The site on this DUF1488 domain-containing protein from Burkholderiaceae poses a mixed chemical problem. A loop presents a tryptophan among other nonpolar residues, while the neighbouring helices carry both acidic and basic side chains. A binder must cover the nonpolar patch while leaving the surrounding charges either paired or in water.

Target sequence: MTSKLSINATISADRASVSFVAFTREREIQCNITRKALEQCFWAPAGASDERLLKALSDGYERISARVHRKFLAHPSNSIHLDVMDFSS

Starting nanobody (VHH) sequence: QVQLQESGGGLVEAGGSLRLSCLGSGLVSIIKRMGWFRQAPGKEREFVASIYVRSGITNYADSVKGRFTISRDNAKNTVYLQMSSLKPEDTAVYYCAGELYSGDMVWGQGTQVTVSS

Here is the predicted structure of the unmutated complex.
Amino acid sequence: MTSKLSINATISADRASVSFVAFTREREIQCNITRKALEQCFWAPAGASDERLLKALSDGYERISARVHRKFLAHPSNSIHLDVMDFSS
Amino acid sequence: QVQLQESGGGLVEAGGSLRLSCLGSGLVSIIKRMGWFRQAPGKEREFVASIYVRSGITNYADSVKGRFTISRDNAKNTVYLQMSSLKPEDTAVYYCAGELYSGDMVWGQGTQVTVSS
């Protein structure tokens, strides 16, 4: 059963990525998604403000979390990085 | 399943206008938001405009504000991008995109827009 999640996210100091925590039944997964992925594969405009970037993450969280879980299942890790290649097609 | 099909691309002179259309078909009731992205040769794909299906709230990239207008005909499941004051920099393949309530994205195959001087 999937429930709605509130997202606490931190934009990196160089503003090239956003860190957030995803949860499974048993653990926390430390996640990072690139600005490029949010701009190219989600709804953030190129050069998006922090607010628009975080909104793109929030709006796309179901797809983003599903990809995190898929990568976790393939290669279990407490830390997962997502880039454009993870959402291509 | 949801499918998107763009039309309306072509060659137009700088300063001119063009209207792109995106027809949604299939299970269109699950579409939350529709919009347009574009990709110029050698560049990354970028957001252009979006519209929420139910509320009609629109958003635009700064580079197109005041020149492009997105609209939707709900009865036809069609989204339009009216482009005016076109510049050579607007030359790109324009992709229709749809965000489903699941969060999944559906993409069209793209339509070429070429703006000549």
């Amino acid at each position: 059963m999937t429930s709605k999640l509130s997202i606490n996210a931190t934009i990196s100091a160089d503003r090239a990525s956003v860190s957030f925590v995803a949860f499974t039944r048993e653990r926390e997964i430390q996640c990072n998604i690139t600005r490029k992925a949010l701009e190219q594969c989600f709804w953030a405009p190129a050069g998006a403000s922090d607010e628009r970037l975080l909104k793109a993450l929030s709006d796309g969280y179901e797809r983003i979390s599903a990809r995190v879980h898929r990568k976790f299942l393939a290669h279990p890790s407490n830390s997962i990085h997502l880039d454009v290649m993870d959402f291509s097609s | 399943q949801v499918q998107l099909q763009e039309s309306g691309g072509g060659l137009v002179e700088a300063g001119g206008s063009l209207r792109l259309s995106c027809l949604g078909s299939g299970l269109v009731s699950i579409i939350k938001r529709m919009g347009w992205f574009r990709q110029a040769p050698g560049k990354e794909r970028e957001f252009v405009a979006s519209i929420y299906v139910r509320s009609g709230i629109t958003n635009y990239a700064d580079s197109v504000k005041g020149r492009f207008t997105i609209s939707r005909d709900n009865a036809k499941n069609t989204v339009y991008l009216q482009m005016s004051s076109l510049k050579p920099e607007d030359t790109a393949v324009y992709y229709c995109a749809g965000e489903l309530y699941s969060g999944d994205m559906v993409w069209g195959q793209g339509t070429q827009v070429t703006v000549s001087s």

All structures and effects described here are computed, and none is measured. Numbering is sequential along each chain and follows no antibody scheme.

In the starting model, binder residues R33, F37, F47, S50, E99 and M105 gather around target W43. Binder R33 also forms a salt bridge with target D59, and binder E44 forms one with target K36. Each variant is compared with the parent sequence, meaning the best design up to that point.

## Variant 1: G35W+M105V

Introducing G35W+M105V into the binder greatly decreases its predicted affinity. In the parent sequence, G35 of CDR1 just grazes target W43, and M105 of CDR3 lies against target W43 and R63. The variant cannot be placed reliably and is dropped. Tryptophan may crowd the site, or the shorter valine may leave a gap, but the pair does not separate these possibilities.

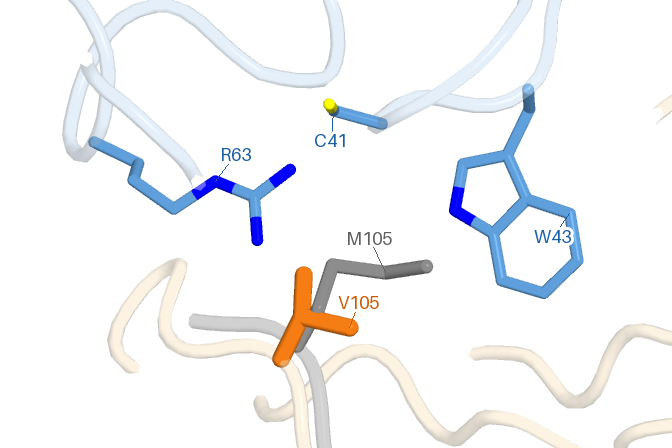
M105V beside target C41, W43 and R63, with the variant overlaid on the parent pose, the old side chain gray, the new one orange and target residues blue. The close-ups each come from a single predicted structure, whose polar contacts are dashed; the text follows the consensus of the predictions, so the two can differ.

## Variant 2: Y52R

With Y52R, predicted binding stays about where it was. Y52 in CDR2 has only marginal contact with target K55 and D59. Arginine forms a salt bridge to that aspartate but also approaches the positive lysine, so attraction and repulsion may cancel. Tyrosine is retained.

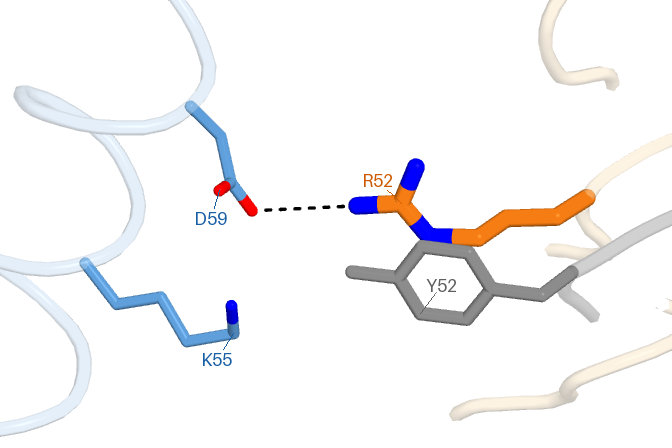
Y52R with target K55 and D59.

## Variant 3: G103A

The binder bearing G103A is predicted to perform much like the parent sequence. This CDR3 glycine only brushes target R63, whereas alanine rests against target E62 and R63. A methyl group against flexible, charged side chains probably contributes little, and the substitution is not kept.

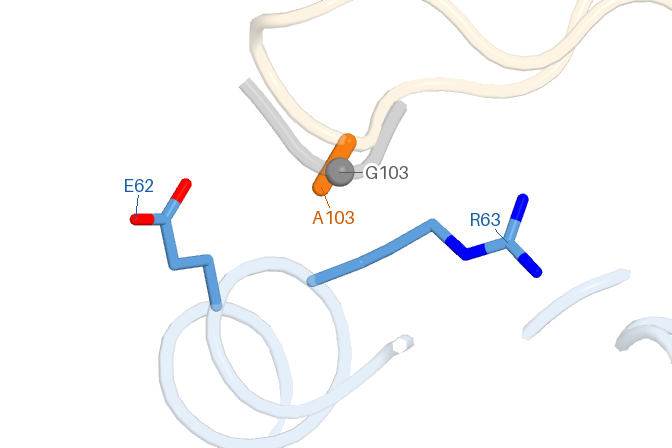
G103A with target E62 and R63.

## Variant 4: Y101R+S102Y

The computed effect of Y101R+S102Y on binding is an improvement. Both original CDR3 residues lie at the fringe of target E62. Afterwards, binder R101 has no persistent target contact and Y102 still only skims the glutamate, so the contacts do not explain the gain. Both substitutions enter the parent sequence.

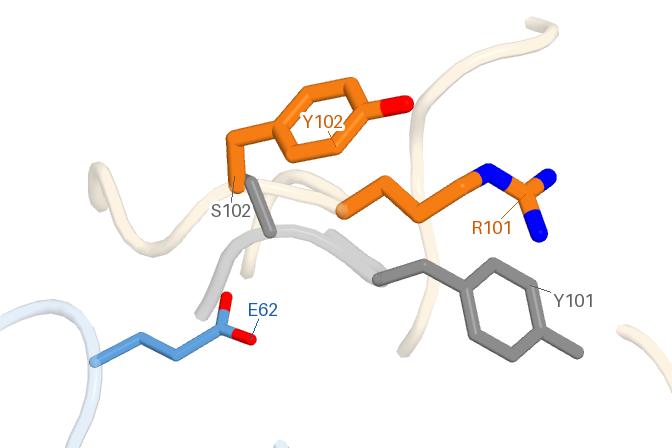
Y101R+S102Y with target E62.

## Variant 5: R33I

Set against the parent sequence, the R33I variant is predicted to bind more weakly. Isoleucine at this CDR1 position keeps the contact with target W43 but cannot replace arginine's salt bridge to target D59. Extra packing appears elsewhere, but binder K65 also comes near the like charge of target R52. Poorer electrostatics plausibly account for the loss, and arginine stays.

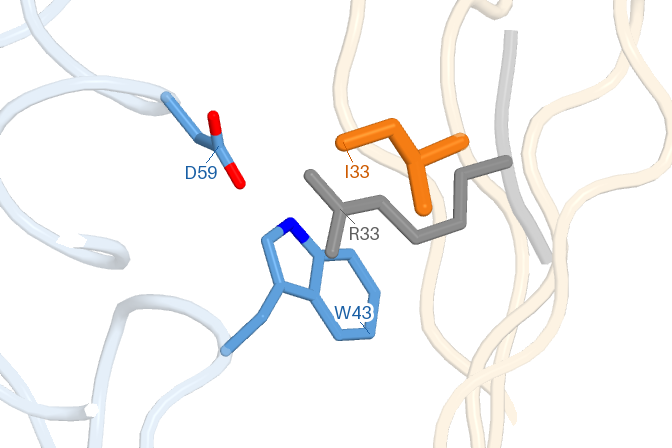
R33I with target W43 and D59.

## Variant 6: V28T

Carrying V28T, the binder is expected to be about as strong as the parent sequence. Neither residue at this CDR1 position makes lasting contact with the target, so exchanging a methyl for a hydroxyl presumably leaves the interface undisturbed. Valine remains.

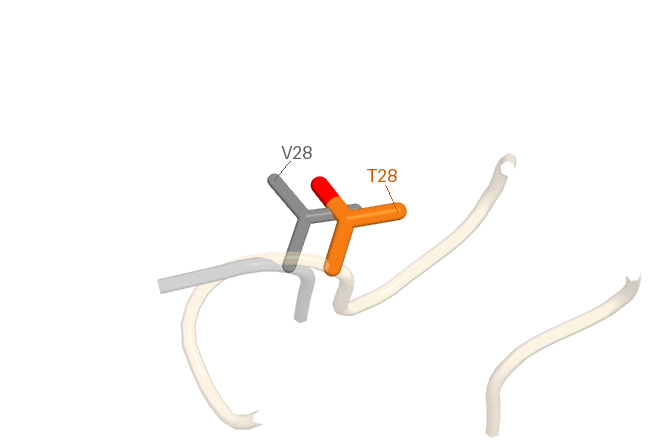
V28T, with no target residue near enough to be drawn.

## Variant 7: G103E

Introducing G103E increases the binder's predicted affinity. In this background, glycine and glutamate both hydrogen-bond to target R63 through their backbone, so the contact changes lie elsewhere. Binder E99 gains packing and a salt bridge with target R63, and binder D104 settles against target F87, while binder R45 loses its hydrogen bond to the backbone of target Q40. The glutamate may act by shifting how CDR3 sits. It is carried forward.

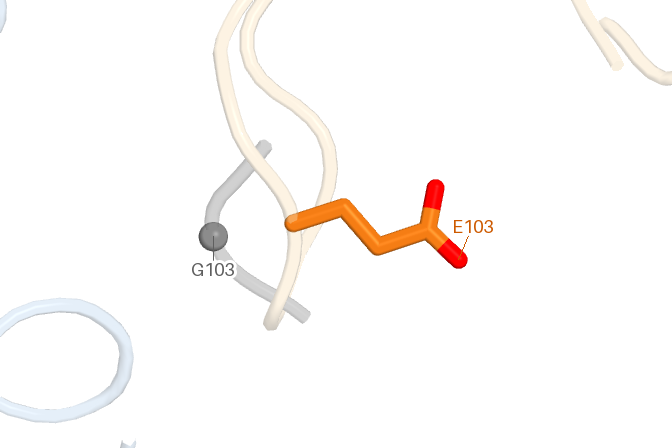
G103E, with the earlier binder overlaid on the new pose and no target residue close enough to show.

## Variant 8: L100F

With L100F, predicted binding goes up. Leucine and phenylalanine alike make only glancing contact with target R63, but their CDR3 neighbours engage more closely. Binder R101 gains a backbone-to-backbone hydrogen bond with target R63, and binder M105 gains packing against target C41 and R63. The aromatic ring may brace the loop in a favorable shape. F100 joins the parent sequence.

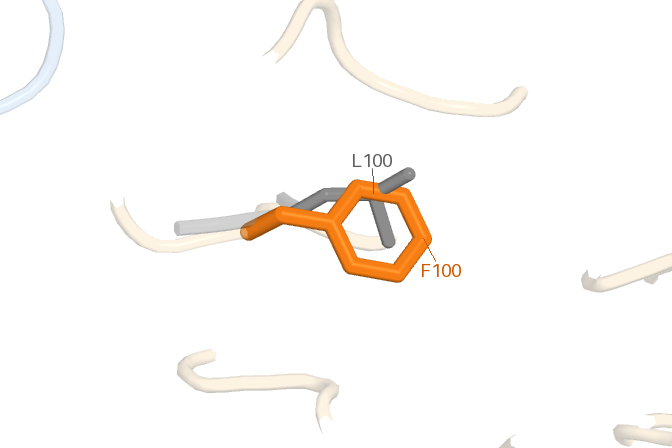
L100F, with no target residue within drawing distance.

## Variant 9: G35A+Y52W

The binder bearing G35A+Y52W is predicted to fall far short of the parent sequence. Beforehand, binder G35 borders target W43, and binder Y52 by now hydrogen-bonds to target D59. No dependable complex emerges for the variant, which is discarded. The added methyl may intrude on the target tryptophan, or the indole may fit poorly where the phenol sat; either or both could be responsible.

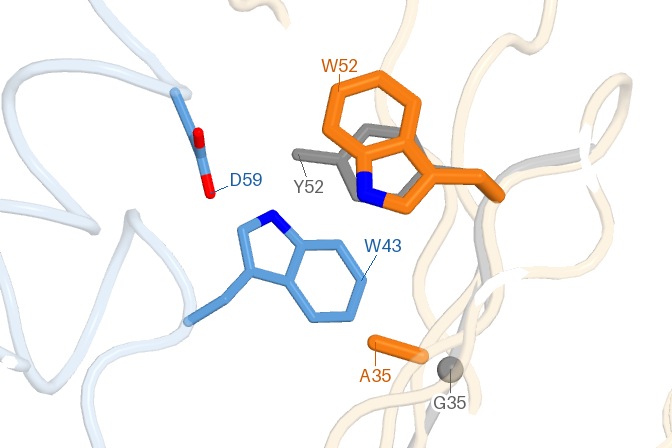
G35A+Y52W overlaid on the parent pose, with target W43 and D59.

## Variant 10: K32Y

The modelled effect of K32Y on binding is a large reduction. K32 in CDR1 hydrogen-bonds to the backbone of target D59, a residue that tyrosine scarcely reaches. Target R63 also loses its backbone bond with binder R101 and its packing with binder M105. A flexible lysine seems to provide an anchor that a rigid ring cannot, and it is retained.

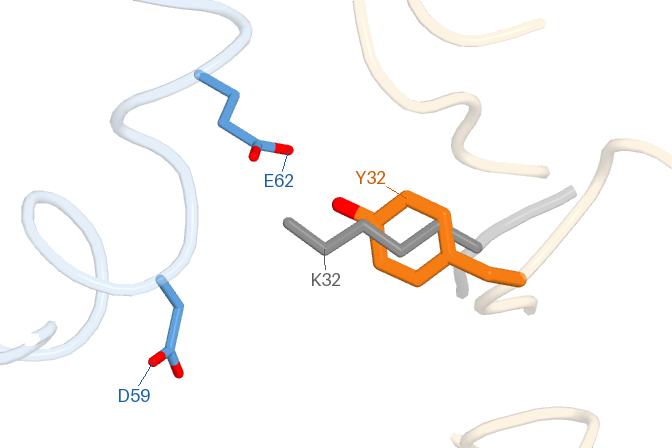
K32Y with target D59 and E62.

## Variant 11: K32S+R33Y

Compared with the parent sequence, the K32S+R33Y variant is predicted to bind far more weakly. It replaces both the lysine that bonds to the backbone of target D59 and the arginine that lies against target W43. With no trustworthy binding geometry for the variant, neither substitution can be singled out, although the result agrees with the separate losses at these CDR1 positions. Neither is kept.

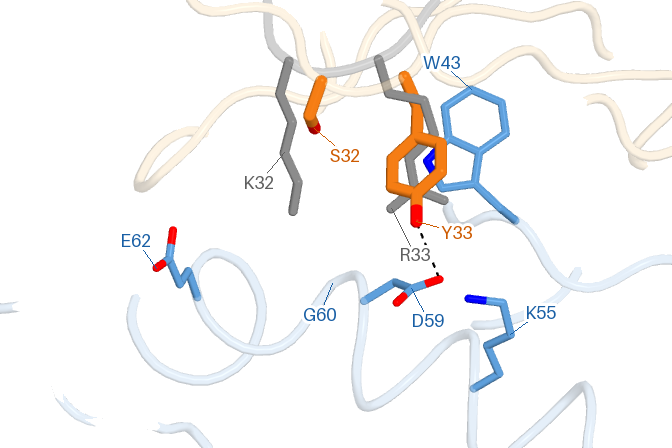
K32S+R33Y with target W43, K55, D59, G60 and E62.

## Variant 12: Y102S

Carrying Y102S, the binder is expected to be weaker than the parent sequence. Binder Y102 now spans E62 and A66 on a target helix. Serine keeps only the glutamate contact, and binder R101 loses its own packing on that glutamate. This reversion isolates one half of Y101R+S102Y and indicates that the tyrosine contributes, at least in the present background. Y102 stays.

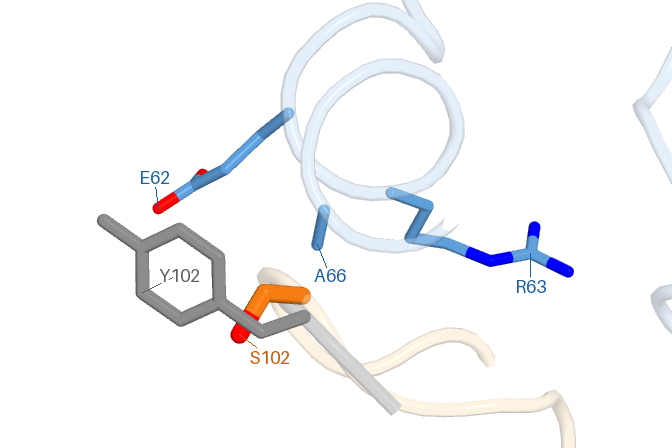
Y102S with target E62, R63 and A66.

## Variant 13: Y52L

Introducing Y52L decreases predicted affinity. The CDR2 tyrosine hydrogen-bonds to target D59, whereas leucine, shorter and without a polar group, has no stable target contact. Binder R33 regains a salt bridge to target D59 that the parent sequence no longer makes, but this apparently does not compensate. The substitution is set aside.

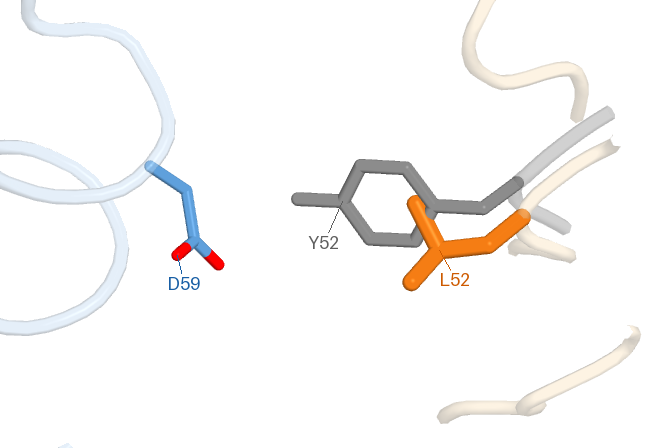
Y52L with target D59.

## Variant 14: G35D

With G35D, predicted binding drops sharply. Glycine sits at the edge of target W43, and the aspartate variant yields no credible docked arrangement. Here a change at binder position 35 is sufficient alone to disrupt the model. Crowding would fit all the variants altered at this position, and burying a carboxylate could add a further penalty. Glycine is kept.

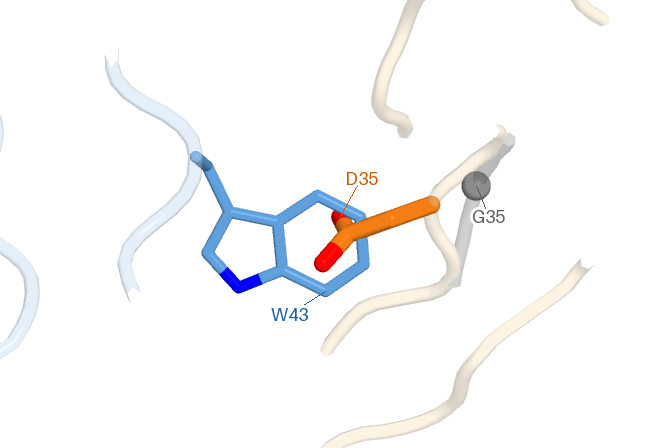
G35D overlaid on the parent pose, with target W43.

## Variant 15: F100V

The binder bearing F100V is predicted to underperform the parent sequence. Direct contact with target R63 remains marginal, but that arginine loses the backbone bond with binder R101 and the packing with binder M105, both of which arrived with L100F. The reversal supports an indirect role for the ring that neither leucine nor valine fills. F100 remains.

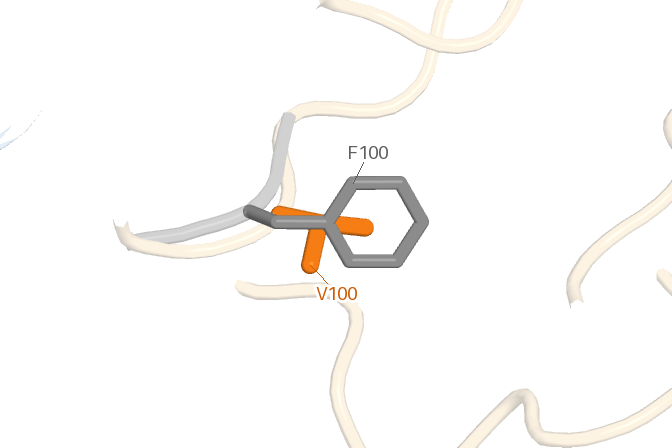
F100V, with no target residue close enough to appear.

## Variant 16: Y102N

Judged against the parent sequence, the computed effect of Y102N on binding is a reduction. Asparagine still touches target E62 and A66, as tyrosine does, yet target R63 again loses its backbone bond with binder R101 and its packing with binder M105. Together with the serine result, this suggests that a broad ring seats CDR3 better than a small polar group. Tyrosine is retained.

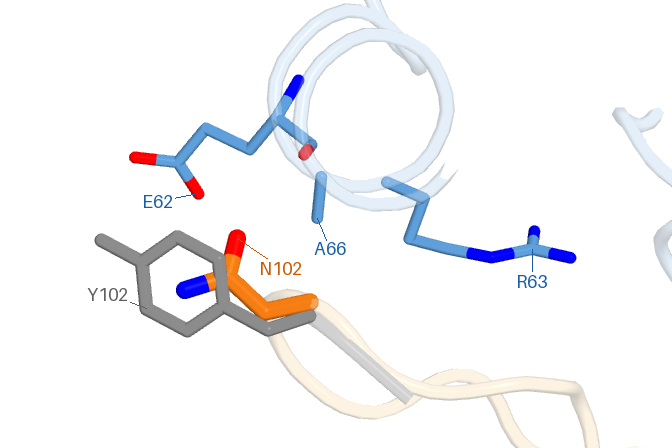
Y102N with target E62, R63 and A66.

## Variant 17: S50Y

Set against the parent sequence, the S50Y variant is predicted to bind more tightly. Both residues at this CDR2 position contact target W43, but tyrosine offers the indole a larger, aromatic surface, which may explain the gain. Nearby, binder N59 acquires a hydrogen bond to target R52, while binder Y52 loses its bond to target D59. The substitution is carried forward.

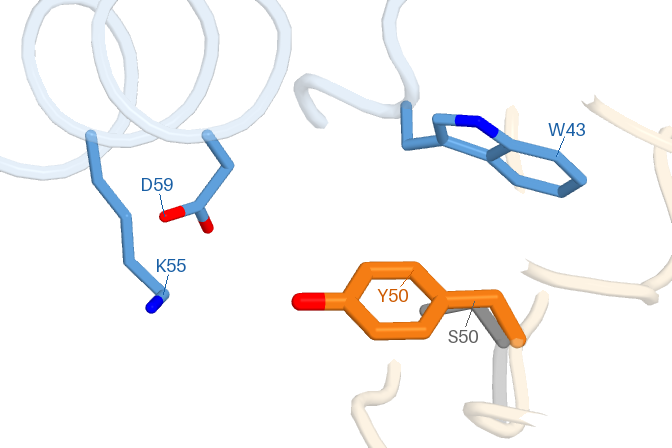
S50Y with target W43, K55 and D59.

## What the site asks of a binder

The best design overall carries S50Y+L100F+Y101R+S102Y+G103E. It is predicted to bind far better than the starting nanobody, and its interface is modelled with confidence.

Final sequence: QVQLQESGGGLVEAGGSLRLSCLGSGLVSIIKRMGWFRQAPGKEREFVAYIYVRSGITNYADSVKGRFTISRDNAKNTVYLQMSSLKPEDTAVYYCAGEFRYEDMVWGQGTQVTVSS

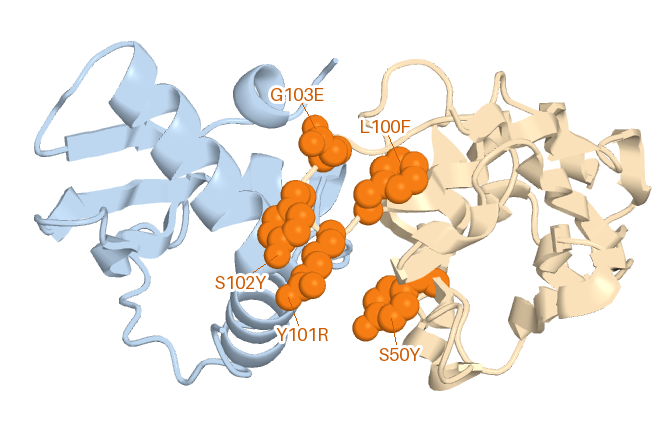
The whole final complex, with the target pale blue, the binder pale orange and the side chains that differ from the start as orange spheres.

The predictions favor a close enclosure for target W43. The binder builds it from aromatic residues F37, F47 and Y50 and the long side chains of R33, E99 and M105, with E99 also supplying a hydrogen bond. Glycine is favored at binder position 35, where there appears to be little room.

Along the target helices, the models favor matched charges and a well-seated CDR3. Binder E99, R101 and D104 pair with target R63, E62 and R67, respectively, and the ring of binder Y102 covers target E62 and A66. Phenylalanine at binder position 100 and glutamate at 103 seem to help indirectly, through their neighbours' contacts. Elsewhere, binder K32 holds the backbone of target D59, and framework residues E44 and D62 pair with target K36 and R52.

Binder position 52 appears to prefer a long side chain with a polar end, although its hydrogen bond to target D59 is dispensable in the final model. The predictions argue against adding a side chain at binder position 35, replacing the basic residues at 32 and 33, placing leucine at 52, or shrinking the rings at 100 and 102. They also give little reward for a new salt bridge that brings a like charge close at the same time.